The target was the IrrE N-terminal-like domain-containing protein.

Target sequence: MSPVEAALETLAHTMGITVIETSKLGSTLNACFHPPTQTIFIKIGLDPVTRRCAIAHELGHAHYGHNCSTPGAERQADEWAAQQLLDVGDVEAVGLECEGSAAAMAAELGVTPHLLVLWMGMYERGRIQPEKRAC

Starting nanobody, numbered sequentially along the chain: EVQLVESGGGLVQPGGSLTLSCAASGFTFSDYLMAWYRQAPGKKRELVAGVLDDGSTKYMDSVKGRFTISRDNAKNSVYLQMNSLRAEDTAVYYCAAVRVAGYSGGSFYWGQGTLVTVSS

Computed backbone of the complex, before any changes:
């Protein structure tokens, strides 16, 4: 078990959320959150980045107490996931290393490009504060 | 140069109390979920208690009401107050610092562990 998997599992457990891998989600869903049991069902066989982002998104539903999937609830879950998975200091450092390529940055940060772009939008609008560093 | 240094373990009688401490350095402490795990001989390591960066806490069922996790962000420290100790609480206790954000998808750090023995 990698440090990344252990960290996400520890976060879920500390939030009171059970994570179960399943083959029963069908072809179009990567994950879902079941409020009555406080359980995230995650599709078996996802690549590590897709799995990580899918679990974090469902943890966002748990965090806000969502019980149905509205466009607003989906946006809140995505924004929460982006803020959990991305740190301003690391995004700024990776941006320098990758010469600002969003695709390369997303790969290095272990997130989908969708979440990185969402995060960057929040950063540009001042919802996420720049890292206060000497360099 | 991340360091987690546990202290406070020892031998105690059933019904007794101990306070475990974990001093952290090398990272921005307030950004991390802090947790205590334990491992008894021949058993898997298990989460005992966790405290999120917002102060919310979670406990394994067998320790609820007996153990209290707390954090002091000014001292970069996390504590586990263990009361009403039982023989089944005998284990090596590990401090953990957990962050799901970061370069390469996050970080998970362990301390070296401190032994708690509950024996009459």
């Amino acid at each position: 078990m990698s440090p990344v998997e252990a960290a996400l599992e520890t976060l879920a457990h500390t939030m009171g959320i059970t994570v179960i891998e399943t083959s029963k989600l069908g072809s179009t869903l990567n994950a879902c959150f079941h409020p009555p049991t406080q359980t995230i069902f995650i599709k078996i066989g996802l690549d590590p980045v897709t799995r990580r982002c899918a679990i974090a998104h469902e943890l966002g539903h748990a965090h806000y107490g969502h019980n149905c999937s509205t466009p607003g609830a989906e946006r809140q879950a995505d924004e929460w996931a982006a803020q959990q998975l991305l740190d301003v200091g690391d995004v700024e450092a990776v941006g320098l290393e990758c010469e600002g390529s969003a695709a390369a940055m997303a790969a290095e940060l272990g997130v989908t490009p969708h979440l990185l772009v969402l995060w960057m939008g929040m950063y540009e609008r001042g919802r996420i504060q720049p890292e206060k560093r000497a360099c | 140069e991340v360091q987690l240094v546990e202290s406070g373990g020892g031998l105690v009688q059933p019904g007794g109390s101990l306070t475990l401490s974990c001093a952290a350095s090398g990272f921005t402490f307030s950004d991390y979920l802090m947790a205590w795990y334990r491992q008894a001989p021949g058993k898997k390591r298990e989460l005992v208690a966790g405290v999120l960066d917002d102060g919310s806490t979670k406990y394994m069922d067998s320790v609820k009401g007996r153990f209290t996790i707390s954090r002091d962000n000014a001292k970069n420290s996390v504590y586990l107050q263990m009361n009403s100790l039982r023989a089944e609480d005998t284990a090596v206790y590990y401090c953990a610092a957990v962050r799901v954000a970061g370069y390469s998808g996050g970080s998970f750090y362990w301390g070296q562990g401190t032994l708690v023995t509950v024996s009459s």

All structures, and all gains or losses in binding, were computed rather than measured.

## Step 1: positions 99 and 100

Arg99→Leu/Val100→Trp changed the binder's CDR3. Arg99 had formed salt bridges with target Asp87 and Asp90, while Val100 sat in a largely nonpolar target patch of Ala7, Leu8, Leu11, Gln84 and Leu85. Computed binding fell sharply, and no reliable pose emerged. Lost charge pairing, an oversized tryptophan or both may have been responsible.

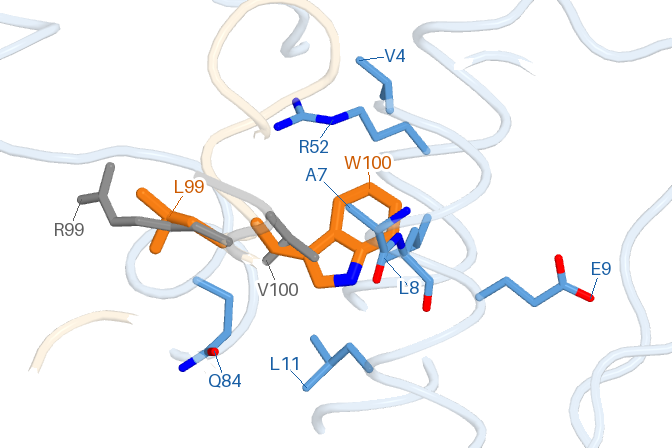
Arg99→Leu/Val100→Trp laid onto the earlier pose, with old side chains gray, new ones orange and target residues, including Ala7, Leu8 and Leu11, blue. The close-ups each come from a single predicted structure, whose polar contacts are dashed; the description keeps to bonds found in a majority of the models.

## Step 2: positions 33 and 100

Leu33→Trp/Val100→Lys replaced the same valine and a CDR1 leucine that lay against target Thr10, Leu11 and Thr14. The variant ranked far lower and could not be placed with confidence. Probably these snug sites suited neither extra bulk nor a buried charge, though the effects were not separated.

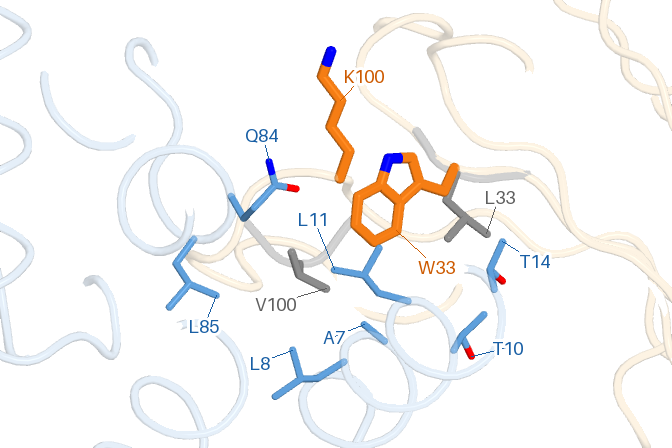
Leu33→Trp/Val100→Lys on the earlier pose, near target Leu8, Thr10, Leu11 and Thr14.

## Step 3: position 104

Ser104→Val altered a CDR3 residue whose backbone hydrogen-bonded to that of target Glu108. The swap was expected to hurt. That bond survived, but binder Val100 lost its packing against target Gln84, suggesting a small disturbance of the loop.

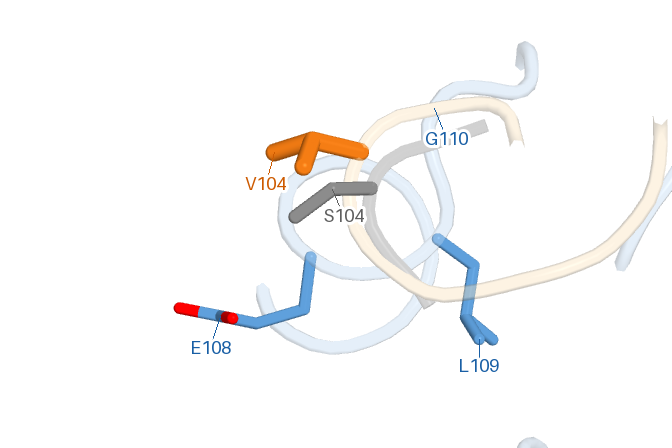
Ser104→Val beside target Glu108, Leu109 and Gly110.

## Step 4: position 103

Tyr103→Ile removed a CDR3 tyrosine that touched target Val94 and hydrogen-bonded to Glu108 and, through its backbone, Asp90. Computed binding rose greatly, making this the best design so far. Isoleucine simply rested against target Asp90, so the contacts did not explain the gain.

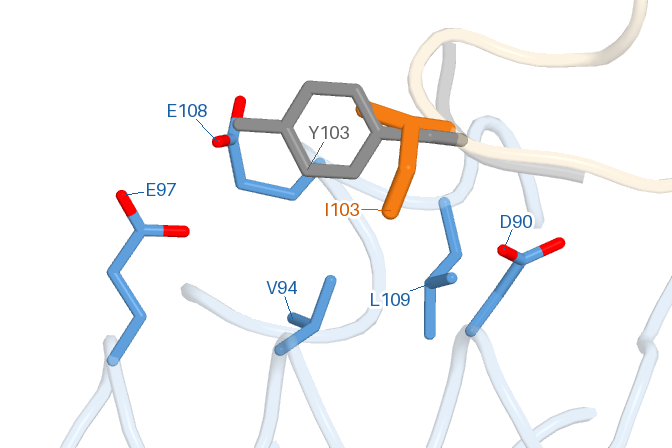
Tyr103→Ile with target Asp90, Val94 and Glu108.

## Step 5: positions 104 and 107

Ser104→Val/Ser107→Arg paired the earlier valine swap with one at a CDR3 serine that only grazed target Ala7. The pair ranked higher and was carried forward.

The binder settled into a different pose. Val104 made a backbone hydrogen bond with target Leu85 and packed against Leu85 and Val111, while Arg107 formed a salt bridge with target Asp90. Binder Ile103 took over from Val100 on target Ala7 and Leu8, and binder Gly102 gained a backbone bond to target Gln84. Since valine alone had hurt, its value probably depended on Ile103, Arg107 or both.

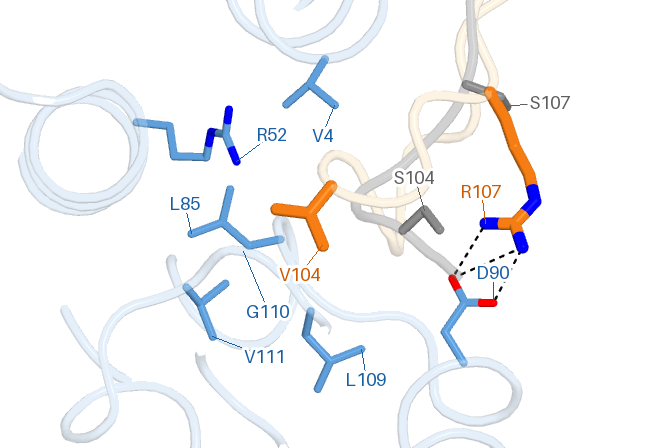
Ser104→Val/Ser107→Arg near target Leu85, Asp90 and Val111, with the old binder laid onto the new pose.

## Step 6: positions 52 and 100

Leu52→Tyr/Val100→Gln changed a CDR2 leucine resting on target Thr14 and the valine, now only brushing target Gln84. By the model, this variant was much less likely to bind. Tyr52 added hydrogen bonds to target Thr14 and the Met15 backbone, but binder Leu33 came off target Leu11, and Ile103 off target Ala7. The new bonds apparently could not repay the lost packing.

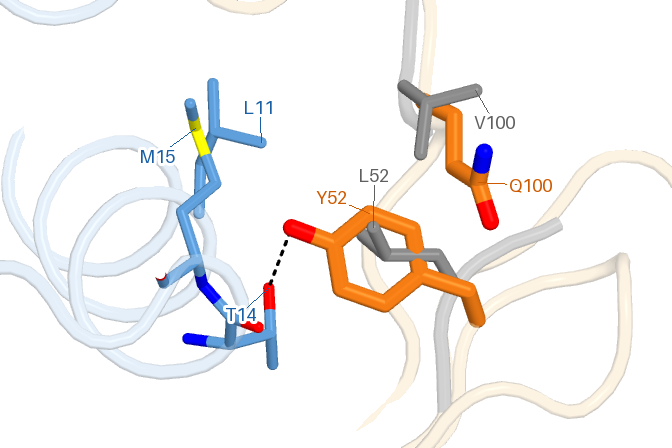
Leu52→Tyr/Val100→Gln with target Leu11, Thr14 and Met15.

## Step 7: positions 102 and 104

Gly102→Ala/Val104→Ser altered residues bonded to the backbone of target Gln84 and Leu85, respectively. Computed binding dropped steeply. In a shifted pose, Ala102 bonded to target Leu85, Ser104 found no stable partner, and Val100 displaced Ile103 from the nonpolar patch. The previous arrangement may have needed glycine's flexibility, valine's packing or both.

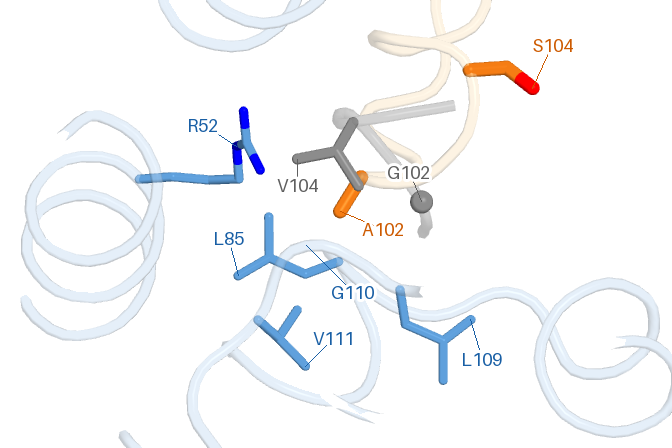
Gly102→Ala/Val104→Ser near target Leu85, Gly110 and Val111, with the old binder laid onto the new pose.

## Step 8: positions 99 and 101

In Arg99→Lys/Ala101→Arg, the old arginine had paired with target Asp87, and the alanine had skimmed target Gln83, Gln84, Leu86 and Asp87. The swaps were expected to help, and both joined the best design so far. Lys99 kept the salt bridge, and Arg101 remained peripheral. The contacts offered no clear cause, although extra positive charge near the target's aspartates may have contributed.

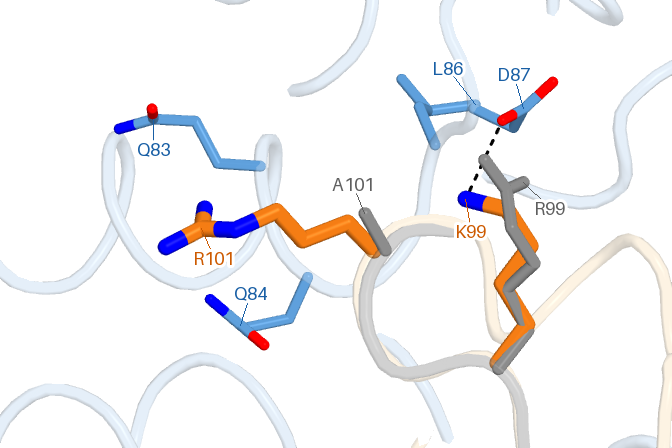
Arg99→Lys/Ala101→Arg beside target Gln83, Gln84, Leu86 and Asp87.

## Step 9: positions 100 and 101

Val100→Ala/Arg101→Trp replaced two lightly engaged residues, near target Leu11 and Asp87 respectively. The result ranked far lower. Trp101 packed against and hydrogen-bonded to target Asp87, but packing was lost between binder Tyr37 and target Thr10, and between binder Ile103 and target Ala7. Those losses, or the missing charge, plausibly outweighed the additions.

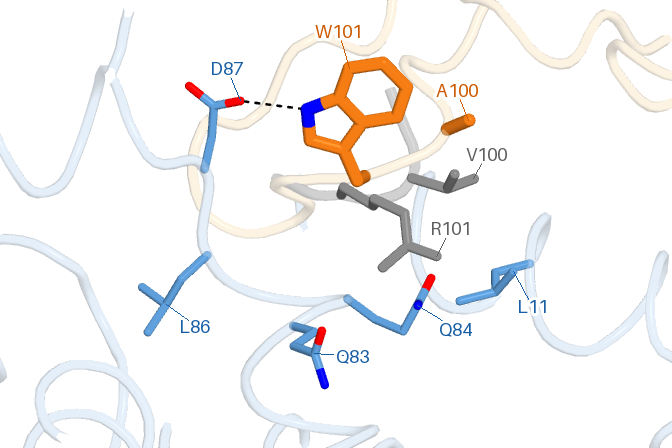
Val100→Ala/Arg101→Trp with target Leu11, Gln84 and Asp87.

## Step 10: positions 98 and 106

Val98→Asp/Gly106→Asp put two acids into CDR3, where valine had covered target Ala7 and Thr10 and glycine had lightly met target Pro3 and Val4. Computed binding went far down, leaving no trustworthy pose. Carboxylates are costly to strip of water, and were probably ill suited to this mostly nonpolar surface.

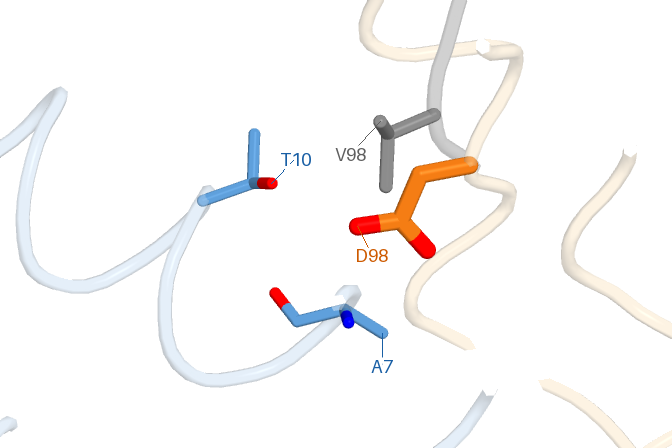
Val98→Asp beside target Ala7 and Thr10.

## Step 11: positions 50 and 107

Gly50→Arg/Arg107→Asn changed a CDR2 glycine just reaching target Thr14 and the arginine paired with target Asp90. The model rated binding much less likely and settled on no convincing pose. Arg50 may have crowded the interface, while neutral asparagine could not supply a salt bridge.

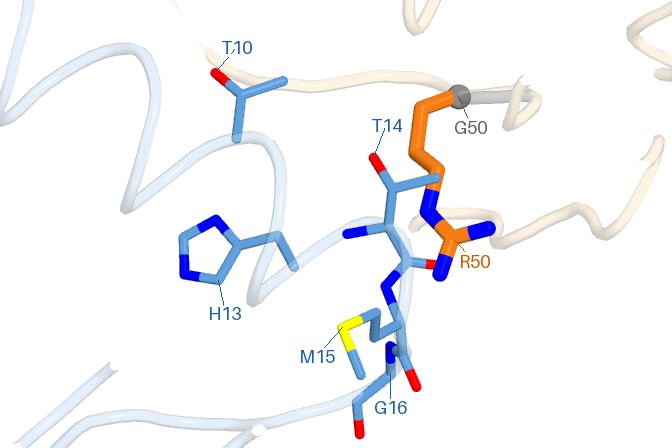
Gly50→Arg on the earlier pose, near target Thr10, His13 and Thr14.

## Step 12: positions 101 and 103

Arg101→Thr/Ile103→Gln replaced the peripheral arginine and the isoleucine nestled among target Ala7, Leu8, Leu11, Gln84 and Leu85. This pair was expected to hurt badly. The pose changed: Thr101 made only light contact, Gln103 moved to target Asp90 and Leu109, and Val100 returned to the patch. Polar glutamine was likely a poor substitute in that hydrophobic site.

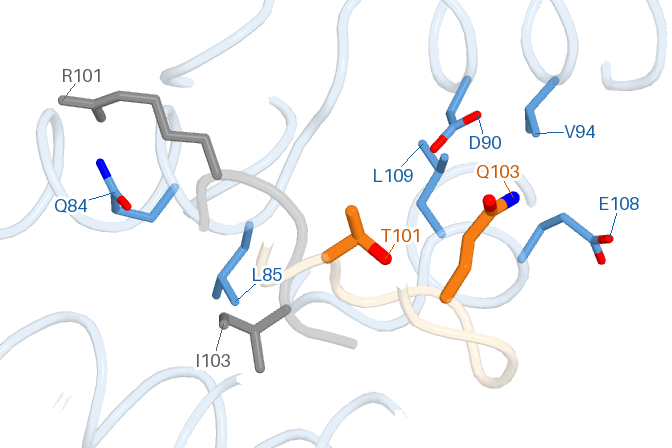
Arg101→Thr/Ile103→Gln near target Gln84, Leu85, Asp90 and Leu109, with the old binder laid onto the new pose.

## Step 13: positions 107 and 108

Arg107→Gln/Phe108→Leu changed the partner of target Asp90 and a CDR3 ring lying on target Ala6 and Ala7. Computed binding went down. Gln107 held no lasting contact, and Leu108 kept only Ala6, so either the lost salt bridge or the reduced packing could have mattered.

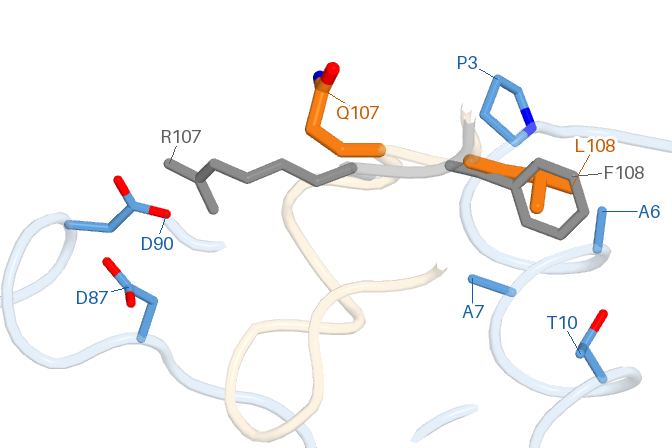
Arg107→Gln/Phe108→Leu with target Ala6, Ala7 and Asp90.

## Step 14: positions 104 and 107

Val104→Ser/Arg107→Lys exchanged the valine on target Leu85 and Val111 and the arginine on target Asp90. The variant ranked lower. Lys107 reached both target Asp87 and Asp90, while Ser104 held Leu85 but lost Val111. An extra salt bridge seemingly did not make up for less nonpolar contact.

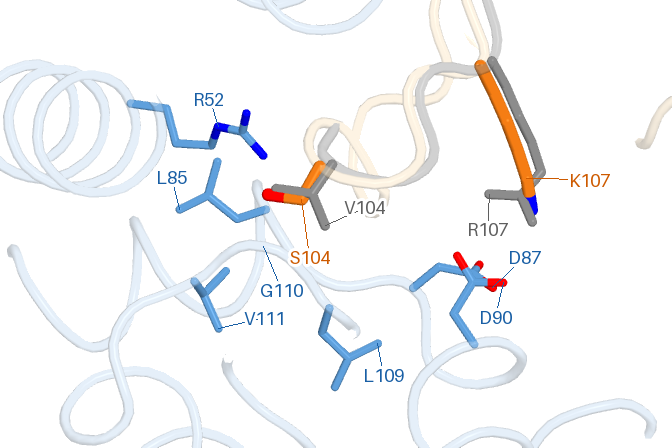
Val104→Ser/Arg107→Lys with target Leu85, Asp87, Asp90 and Val111.

## Step 15: positions 33 and 102

Leu33→Tyr/Gly102→Met enlarged the leucine on target Thr10, Leu11 and Thr14 and the glycine bonded to target Gln84. A large fall in computed binding followed, with no dependable pose. Either side chain may have been too big for its space.

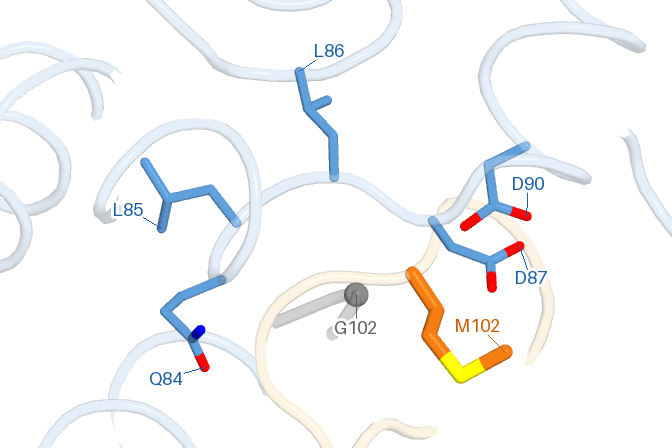
Gly102→Met on the earlier pose, near target Gln84, Leu85 and Leu86.

## Step 16: position 108

Phe108→Leu, now alone, replaced the ring on target Ala6 and Ala7. Computed binding was essentially unchanged, and the best design so far kept phenylalanine. Leu108 retained only Ala6, and binder Leu33 lost target Thr14. This tolerance pointed to Arg107→Gln as the likelier cause of the decline in step 13.

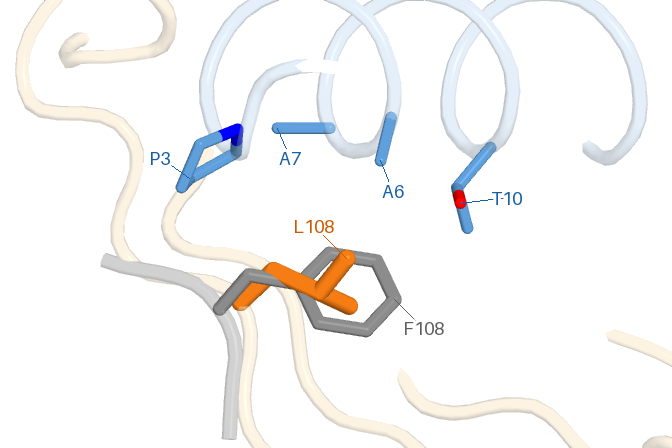
Phe108→Leu with target Pro3, Ala6, Ala7 and Thr10.

## Step 17: positions 101 and 104

Arg101→Ala/Val104→Ser restored two starting residues, removing the arginine near target Asp87 and the valine on target Leu85 and Val111. The design ranked much lower. Its pose shifted, with Ala101 bonded to the target Gln84 backbone, Ser104 scarcely engaged and Val100 back in place of Ile103. Together, the removed residues probably helped hold the rearranged loop.

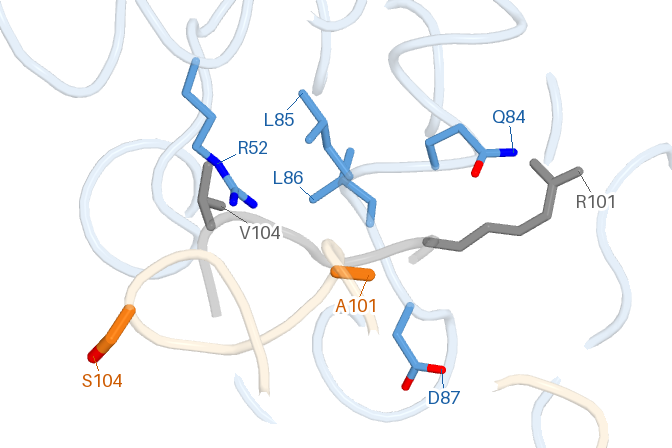
Arg101→Ala/Val104→Ser near target Gln84, Leu85 and Asp87, with the old binder laid onto the new pose.

## What the predictions favor

The best design came from step 8. It carried Arg99→Lys/Ala101→Arg/Tyr103→Ile/Ser104→Val/Ser107→Arg and ranked far above the start, with a confidently predicted interface.

Final sequence: EVQLVESGGGLVQPGGSLTLSCAASGFTFSDYLMAWYRQAPGKKRELVAGVLDDGSTKYMDSVKGRFTISRDNAKNSVYLQMNSLRAEDTAVYYCAAVKVRGIVGGRFYWGQGTLVTVSS

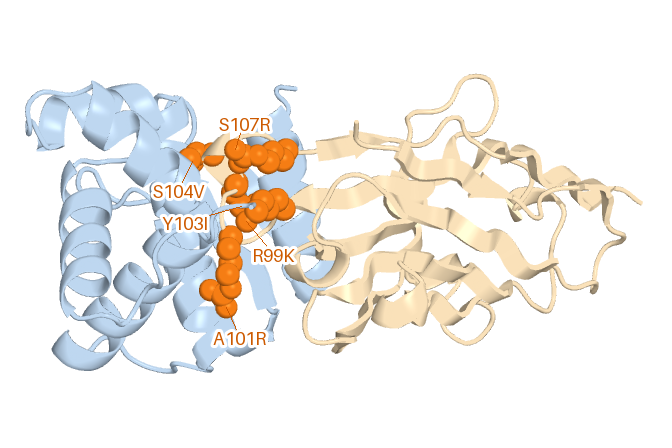
The final complex, with the target pale blue, the binder pale orange and side chains that differ from the start as orange spheres.

The predictions favor a CDR3 with branched hydrophobic side chains: Ile103 against target Ala7, Leu8, Leu11 and Leu85, and Val104 against target Leu85 and Val111. With Gly102, these residues also form backbone bonds to target Gln84 and Leu85. Positive charge is favored alongside, with Lys99 on target Asp87, Arg107 on target Asp90 and perhaps Arg101 nearby. Binder Leu33, Tyr37, Leu47, Leu52, Lys58, Val98 and Phe108 cover the target helix from Ala6 to Thr14, and leucine is tolerated at 108.

Although the evidence came mostly from paired swaps, the predictions argue against bulky residues at binder positions 33, 50 and 102, acids at 98 and 106, polar residues at 103 and 104, replacing Val100, and removing the positive charge at 107.